# Shaping a minibinder against a RelE/ParE family toxin

An arginine, with its long hydrocarbon stem and positively charged tip, stands near the start of a helix in the target, a type II toxin-antitoxin system RelE/ParE family toxin from Sphingomonadales. The binding site runs along this helix and takes in the preceding strand and part of the next helix. All structures and outcomes here are computational predictions, with no experimental test behind them.

Target sequence: MRIEYSRDAARILARIDRATSKRIRKKVAQLAAEPETLANNVAALKGDAGLMRLRVGSWRVIFTRDMLVLEVVKVAPRGSAYERSM

Starting binder, a 91-residue minibinder: SSEEEEARIYAERMREEIGKIAEEYKKEGKVKNEELLSDIAQSMSLYLALNGGDPEKLKKELREFAEDLLKKYEDNPEIASFLRRILEINQ

This is the structural model for those sequences.
């Protein structure tokens, strides 16, 4: 499964602490390869069909996924509008 | 694949050039807000490092990234100058 990052996600990952950025990117790679291992950290976002949220520490990764591509749409801290799950 | 390798080569070249130009601007005093310049350069560089696959798509996406930033920073001539340099080397 191919991983893509939006420009917004890349901007955030470039600005936050380097170790945190690396941890998030490793979790995204794990999500793409072995999604079942992260099932407890994944939830669908309320009101946005197809958007999912992955929890990584105090950060949330907003993503979509089809058969070929996992796209990271946004990276946001805890307490953002992307906190609510279904 | 051959396309994936082309994208990697393109990304490596562009990341190197973006870094060189950003360092030039800082060392030569061509930009007052060095933090903003670094944020922009690092954002584009990380975008290139994180995305691959299709070299023509990646080239187009970097162009669009720089063009959108030009709109955002149109009133900052130093940042606009940097972004125009990036667009020049992306052709």
């Amino acid at each position: 499964m191919r991983i893509e990052y939006s420009r917004d996600a890349a901007r955030i990952l470039a600005r936050i602490d380097r170790a945190t950025s690396k941890r998030i990117r490793k979790k995204v790679a794990q999500l793409a390869a072995e999604p079942e291992t992260l099932a407890n950290n994944v939830a669908a976002l309320k009101g946005d069909a197809g958007l999912m949220r992955l929890r990584v520490g105090s950060w949330r990764v907003i993503f979509t996924r089809d058969m070929l591509v996992l796209e990271v749409v946004k990276v946001a801290p805890r307490g953002s509008a992307y906190e609510r799950s279904m | 694949s051959s396309e994936e390798e082309e994208a990697r080569i393109y990304a490596e070249r562009m990341r190197e050039e973006i870094g060189k130009i950003a360092e030039e601007y800082k060392k030569e005093g061509k930009v007052k807000n060095e933090e903003l310049l670094s944020d922009i350069a690092q954002s584009m560089s990380l975008y290139l490092a994180l995305n691959g696959g299709d070299p023509e798509k990646l080239k187009k996406e970097l162009r669009e990234f720089a063009e959108d930033l030009l709109k955002k920073y149109e009133d900052n001539p130093e940042i606009a100058s940097f972004l125009r340099r990036i667009l020049e080397i992306n052709q």

The binder's second helix lies against the target's Ala10, Leu13 and Ala14, while its third helix meets that arginine, Arg7. Each design is made from the best one so far, called the parent, and compared with it. Substitutions are always in the binder.

## 1. F65Y and D68N

On the binder's third helix, Phe65 packs against the target's Arg7, and Asp68 forms a salt bridge with it. F65Y adds a hydroxyl, and D68N removes a charge.

The design scores far below the parent, and the model cannot place it reliably on the target. Losing the salt bridge is a plausible cause, though the hydroxyl may also interfere.

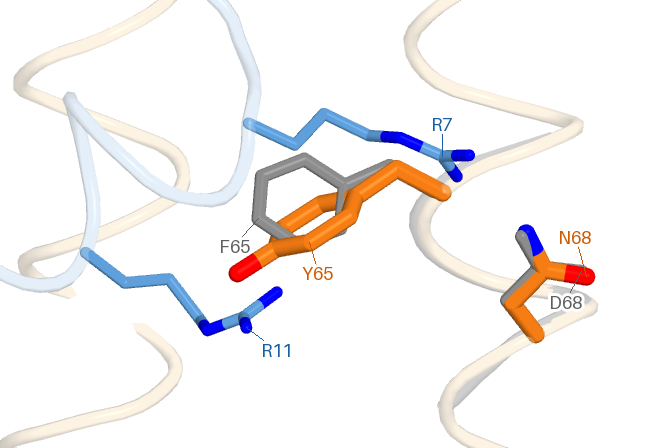
F65Y and D68N on the parent's pose near target Arg7 and Arg11, with old side chains gray, new ones orange and target residues blue. The close-ups each come from a single predicted structure, whose polar contacts are dashed; only those that persist from model to model count as bonds in the text.

## 2. G52R and F65A

G52R puts a long, positive side chain on a loop glycine that grazes the target's Arg2. F65A removes the ring resting on target Arg7.

The predicted effect is strongly negative, and no dependable complex emerges. Alanine probably leaves Arg7 uncovered, while the added arginine may repel Arg2 or strain the loop.

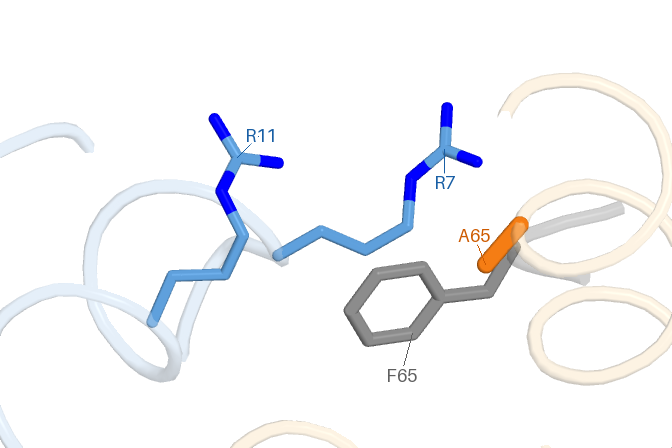
F65A on the parent's pose, beside target Arg7 and Arg11.

## 3. S43Y and L50Y

Both substitutions place tyrosine on the binder's second helix. Ser43 lies against the target's Arg11, and Leu50 sits among target Tyr5, Ala10 and Arg25.

This design underperforms badly in silico, with its position on the target uncertain. The helices may lie too close together to admit such large rings.

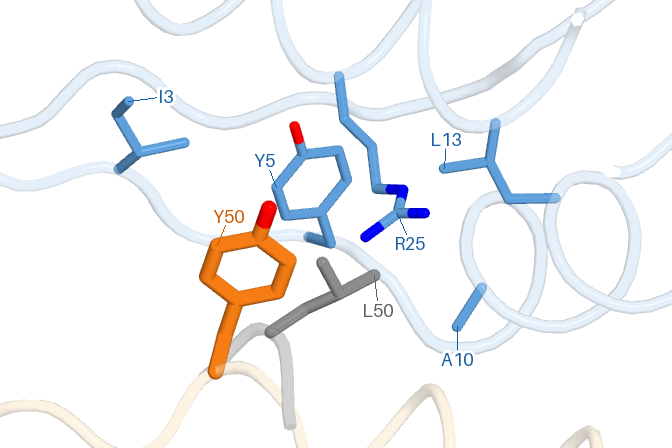
L50Y on the parent's pose, among target Tyr5, Ala10, Leu13 and Arg25.

## 4. L46N and D68A

L46N makes polar a leucine that covers the target's Leu13 and Ala14. D68A deletes the carboxylate paired with target Arg7.

The pair scores far below the parent and yields no convincing arrangement. Either loss could matter: a nonpolar patch offers asparagine few hydrogen bonds, and alanine cannot form a salt bridge.

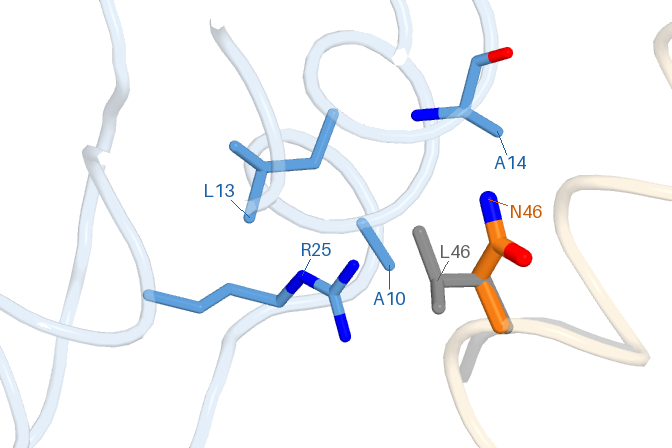
L46N on the parent's pose, facing target Ala10, Leu13 and Ala14.

## 5. Y47E and F65L

The binder's Tyr47 spreads across the target's Ser6, Arg7 and Ala10, and Phe65 also lies against Arg7. Y47E and F65L replace both aromatic rings.

The predicted effect is large and negative, and the docking becomes unreliable. Glutamate might be expected to suit an arginine, but at position 47 its charge may not make up for the ring's broad packing surface. Leucine's share of the loss is unknown.

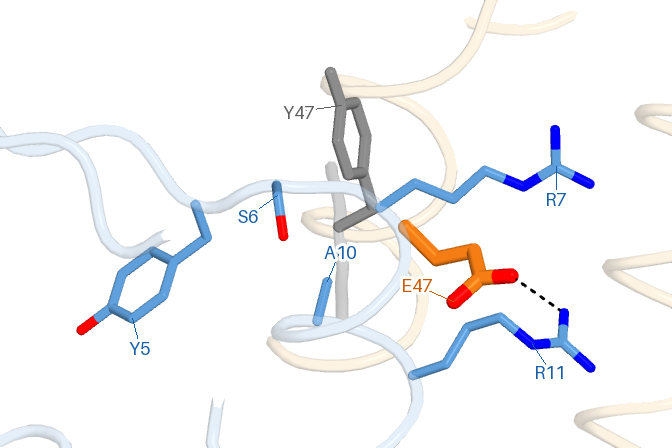
Y47E with target Ser6, Arg7 and Ala10.

## 6. E64I and F65K

E64I makes nonpolar a third-helix glutamate that only brushes the target's Arg7. Next to it, F65K exchanges the ring packed on Arg7 for a positive side chain.

The design falls far below the parent, with no trustworthy pose. Repulsion is a likely contributor, since the lysine would sit near target Arg7 and Arg11.

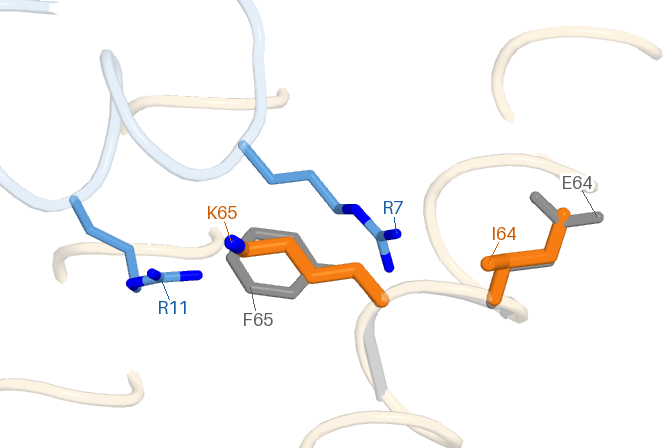
F65K and E64I on the parent's pose, near target Arg7 and Arg11.

## 7. D39L and L46F

On the second helix, D39L replaces an aspartate in marginal contact with the target's Arg15. L46F enlarges the leucine over target Leu13 and Ala14.

In silico the result underperforms by a wide margin, and its placement is unresolved. A rigid ring may fit this patch poorly despite being hydrophobic, and removing an acid near Arg15 could add to the cost.

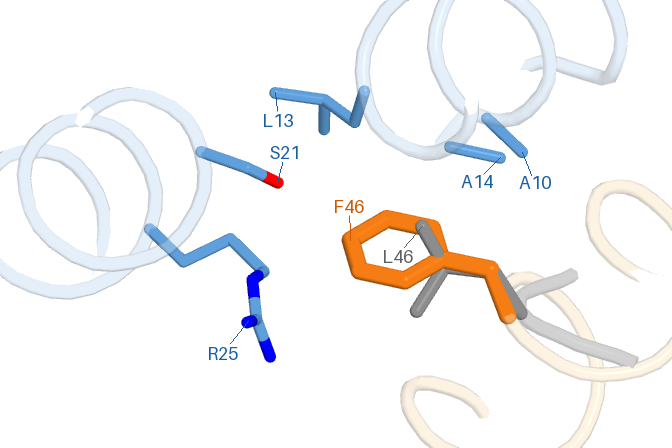
L46F on the parent's pose, with target Leu13, Ala14, Ser21 and Arg25.

## 8. L46M and E64L

L46M puts an unbranched, flexible side chain in place of the leucine over the target's Leu13 and Ala14. E64L replaces the glutamate at the fringe of target Arg7.

The design scores far above the parent and becomes the new parent. Met46 keeps the old contacts and also reaches target Ala10, while Leu64 still only skims Arg7. Elsewhere, the binder's Asp39 gains a salt bridge with target Arg15, and its Asn51 now packs against target Tyr5.

Methionine may follow the nonpolar surface more closely, letting the whole helix settle. Leucine could also help by stabilizing the third helix, so the credit belongs to the pair.

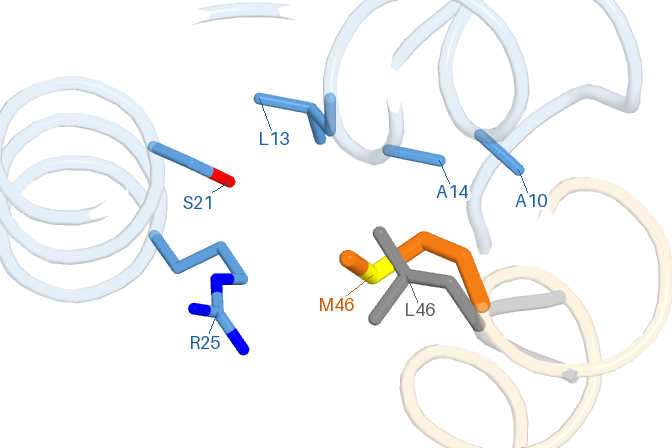
L46M against target Ala10, Leu13 and Ala14.

## 9. Q42M and S43L

Q42M and S43L make neighboring second-helix positions hydrophobic. Gln42 lightly touches the target's Ala14, and Ser43 lies against target Arg11.

The predicted effect is sharply negative, and the binder adopts a different pose. Met42 packs against target Tyr5, Leu13, Ala14 and Arg25, whereas Leu43 finds no consistent partner. Methionine appears to take over surface that the binder's Met46 and Leu50 cover in the parent. A well-packed side chain can thus accompany a poorer complex.

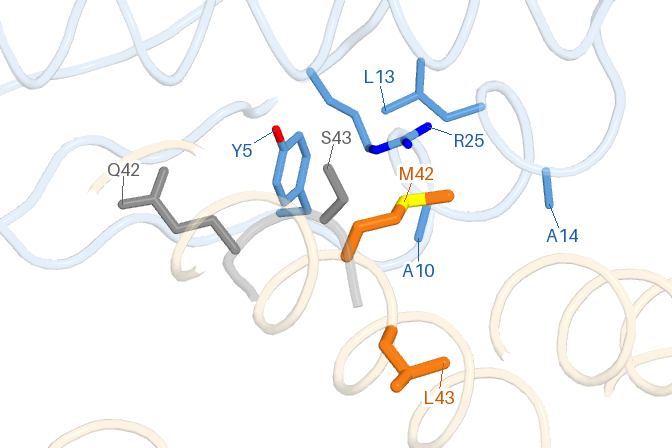
Q42M and S43L, with the old binder laid onto the new pose, near target Tyr5, Leu13, Ala14 and Arg25.

## 10. N51K and L64W

Asn51, in the loop after the binder's second helix, hydrogen bonds to the backbone of the target's Tyr5 and packs against that residue. N51K lengthens and charges it, while L64W adds bulk at the edge of target Arg7.

This combination scores far below the parent and cannot be positioned with confidence. Lysine probably cannot reproduce the short amide's backbone hydrogen bond, although tryptophan may contribute too.

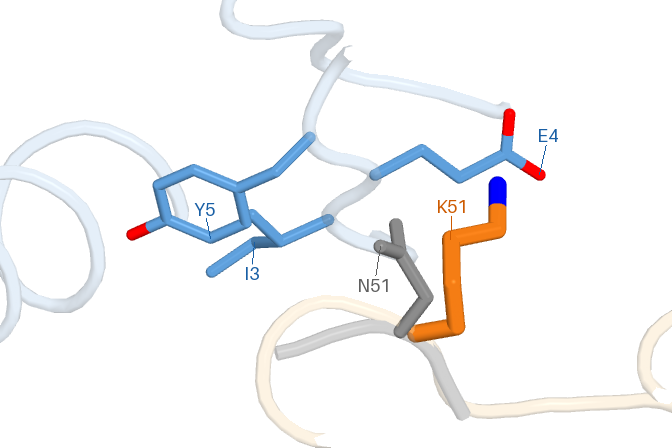
N51K on the parent's pose, beside target Ile3, Glu4 and Tyr5.

## 11. M46L and L50F

M46L restores leucine where methionine covers the target's Ala10, Leu13 and Ala14. L50F enlarges the side chain among target Tyr5, Ala10 and Arg25.

The design underperforms heavily in silico, with no credible docking. Leu46 is compatible with a defined pose in the starting binder, so suspicion falls mainly on crowding by Phe50.

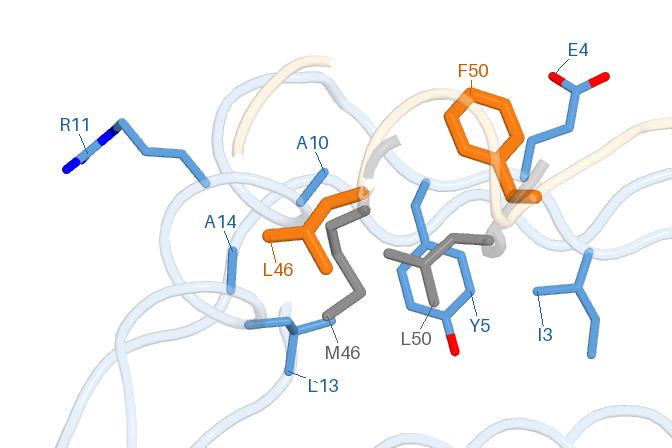
L50F and M46L on the parent's pose, along target Tyr5, Ala10, Leu13 and Ala14.

## 12. Q42L and K57E

Q42L alters the glutamine that grazes the target's Ala14. K57E reverses the charge of a third-helix lysine that pairs with target Glu4 but also lies near the like-charged target Arg2.

The predicted effect is strongly negative. Leu42 remains peripheral, and Glu57 makes no lasting contact with the target. The reversal seems to sacrifice the Glu4 salt bridge without earning one to Arg2.

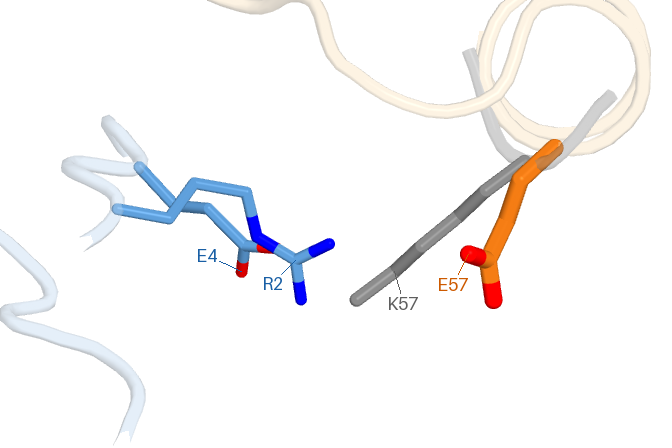
K57E near target Arg2 and Glu4.

## 13. G52E and L64Y

G52E changes the loop glycine, which has no persistent target contact in this parent. L64Y introduces a ring where leucine skims the target's Arg7.

The design scores far below the parent. Glu52 stays clear of the target and Tyr64 remains marginal, so the contacts do not explain the drop. The loop may need glycine's backbone freedom.

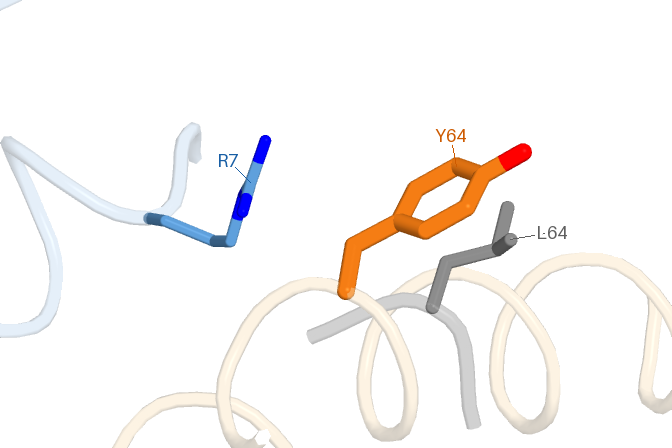
L64Y beside target Arg7.

## 14. D39Q and L50M

D39Q neutralizes the aspartate now paired with the target's Arg15. L50M replaces the branched side chain among target Tyr5, Ala10 and Arg25 with a flexible one.

The predicted effect is again large and negative, leaving the complex ill defined. The lost charge may matter, or position 50 may need leucine's particular shape.

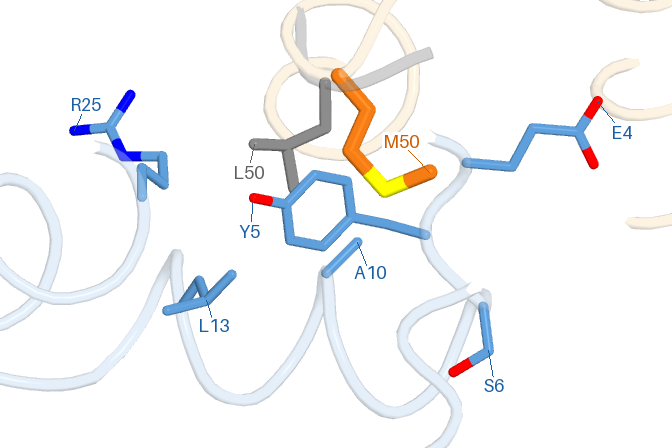
L50M on the parent's pose, among target Tyr5, Ala10, Leu13 and Arg25.

## 15. L50A and K57G

L50A trims the leucine packed against the target's Tyr5, Ala10 and Arg25. K57G removes the lysine paired with target Glu4.

The design underperforms severely in silico and has no reliable pose. Alanine probably leaves a cavity, while glycine gives up the salt bridge and may loosen the third helix.

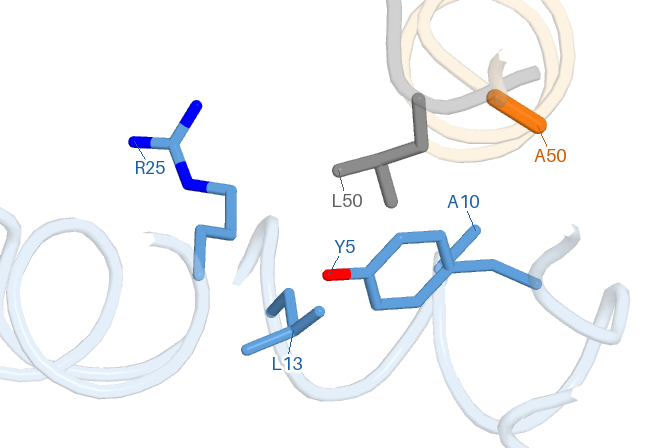
L50A on the parent's pose, facing target Tyr5, Ala10, Leu13 and Arg25.

## 16. L64Y and F65E

L64Y again places tyrosine at the margin of the target's Arg7. F65E replaces the ring packed against that arginine with an acid.

The design outperforms the parent in silico and takes its place. Glu65 still packs against Arg7 and forms salt bridges with both Arg7 and target Arg11, while Tyr64 stays peripheral. The binder's Glu61 also gains a salt bridge to Arg7, although the one between binder Asp39 and target Arg15 is lost.

Glutamate plausibly suits this spot because its stem preserves packing while its tip complements the arginines. The new contacts point to F65E, but it is not tried alone. L64Y also appears in design 13, so the loss there probably owes more to G52E.

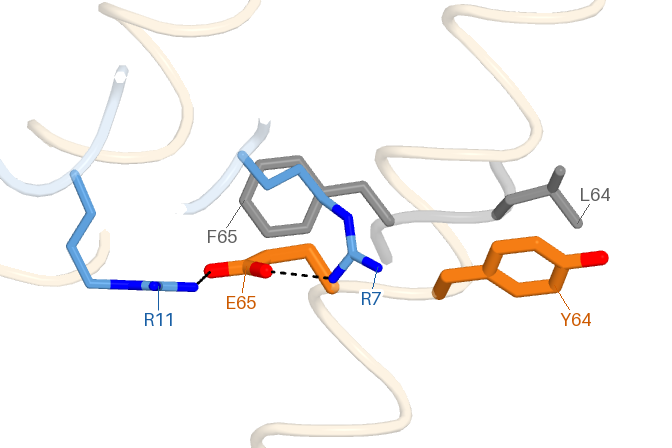
F65E and L64Y with target Arg7 and Arg11.

## 17. Q42N and E65T

Q42N shortens the glutamine at the edge of the target's Ala14. E65T puts a small, neutral residue in place of the glutamate bridging target Arg7 and Arg11.

The result scores far below the parent, and its docking is uncertain. Threonine has neither glutamate's reach nor its charge, which likely explains much of the loss.

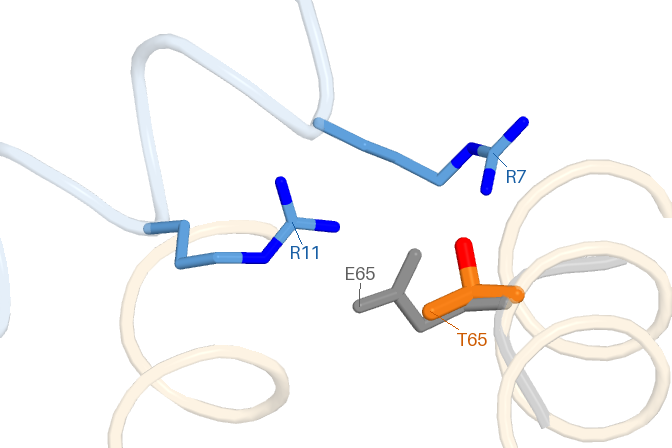
E65T on the parent's pose, near target Arg7 and Arg11.

## 18. N51M and E61Q

N51M removes the amide that hydrogen bonds to the backbone of the target's Tyr5. E61Q neutralizes a glutamate paired with target Arg7.

The predicted effect is steeply negative, with no well-supported complex. Both substitutions roughly preserve size, suggesting that polar chemistry matters at one or both positions.

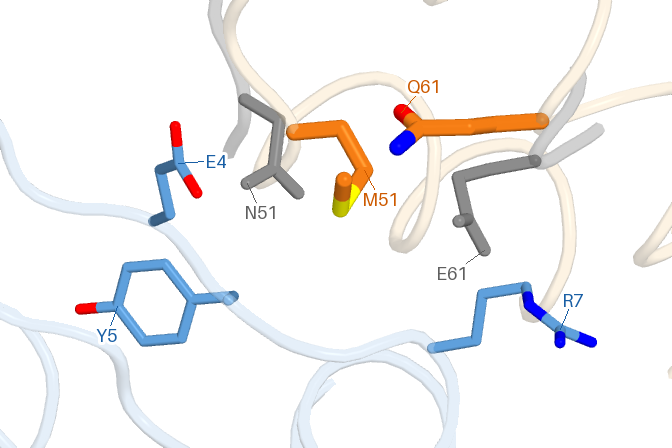
N51M and E61Q on the parent's pose, with target Glu4, Tyr5 and Arg7.

## 19. S43T and M46N

S43T adds a methyl group to the serine against the target's Arg11. M46N shortens and makes polar the side chain covering target Ala10, Leu13 and Ala14.

The design scores far below the parent and lacks a dependable pose. As in design 4, asparagine seems a poor match for this nonpolar patch, and threonine may add crowding.

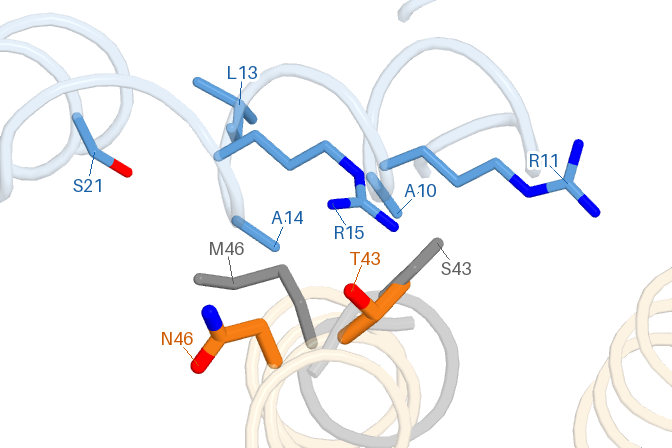
M46N and S43T on the parent's pose, along target Ala10, Arg11, Leu13 and Ala14.

## What this target wants from a binder

The best binder is design 16, which differs from the start by L46M, E64Y and F65E. It scores far above the starting binder, and its interface is predicted with confidence.

Final sequence: SSEEEEARIYAERMREEIGKIAEEYKKEGKVKNEELLSDIAQSMSMYLALNGGDPEKLKKELRYEAEDLLKKYEDNPEIASFLRRILEINQ

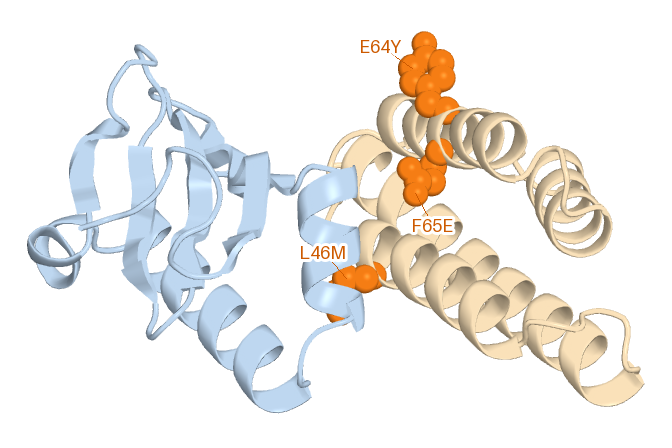
The final complex, with the target pale blue, the binder pale orange and side chains that differ from the start as orange spheres.

Because the substitutions come in pairs, preferences at single positions are inferences. On the binder's second helix, the predictions favor closely fitted packing: flexible Met46 over target Ala10, Leu13 and Ala14, Leu50 among target Tyr5, Ala10 and Arg25, the ring of Tyr47 across target Ser6, Arg7 and Ala10, and small Ser43 against target Arg11. In the following loop, they favor Asn51 for its hydrogen bond to the target's Tyr5 backbone, with glycine beside it.

On the third helix, they favor complementary charge. The binder's Glu61, Glu65 and Asp68 surround target Arg7, with Glu65 also reaching Arg11, and the binder's Lys57 pairs with target Glu4.

The models argue against rings at binder positions 43, 46 and 50, asparagine at 46, a short or positive side chain at 65, and loss of the Asn51 amide or of the charges facing the target's Glu4 and Arg7.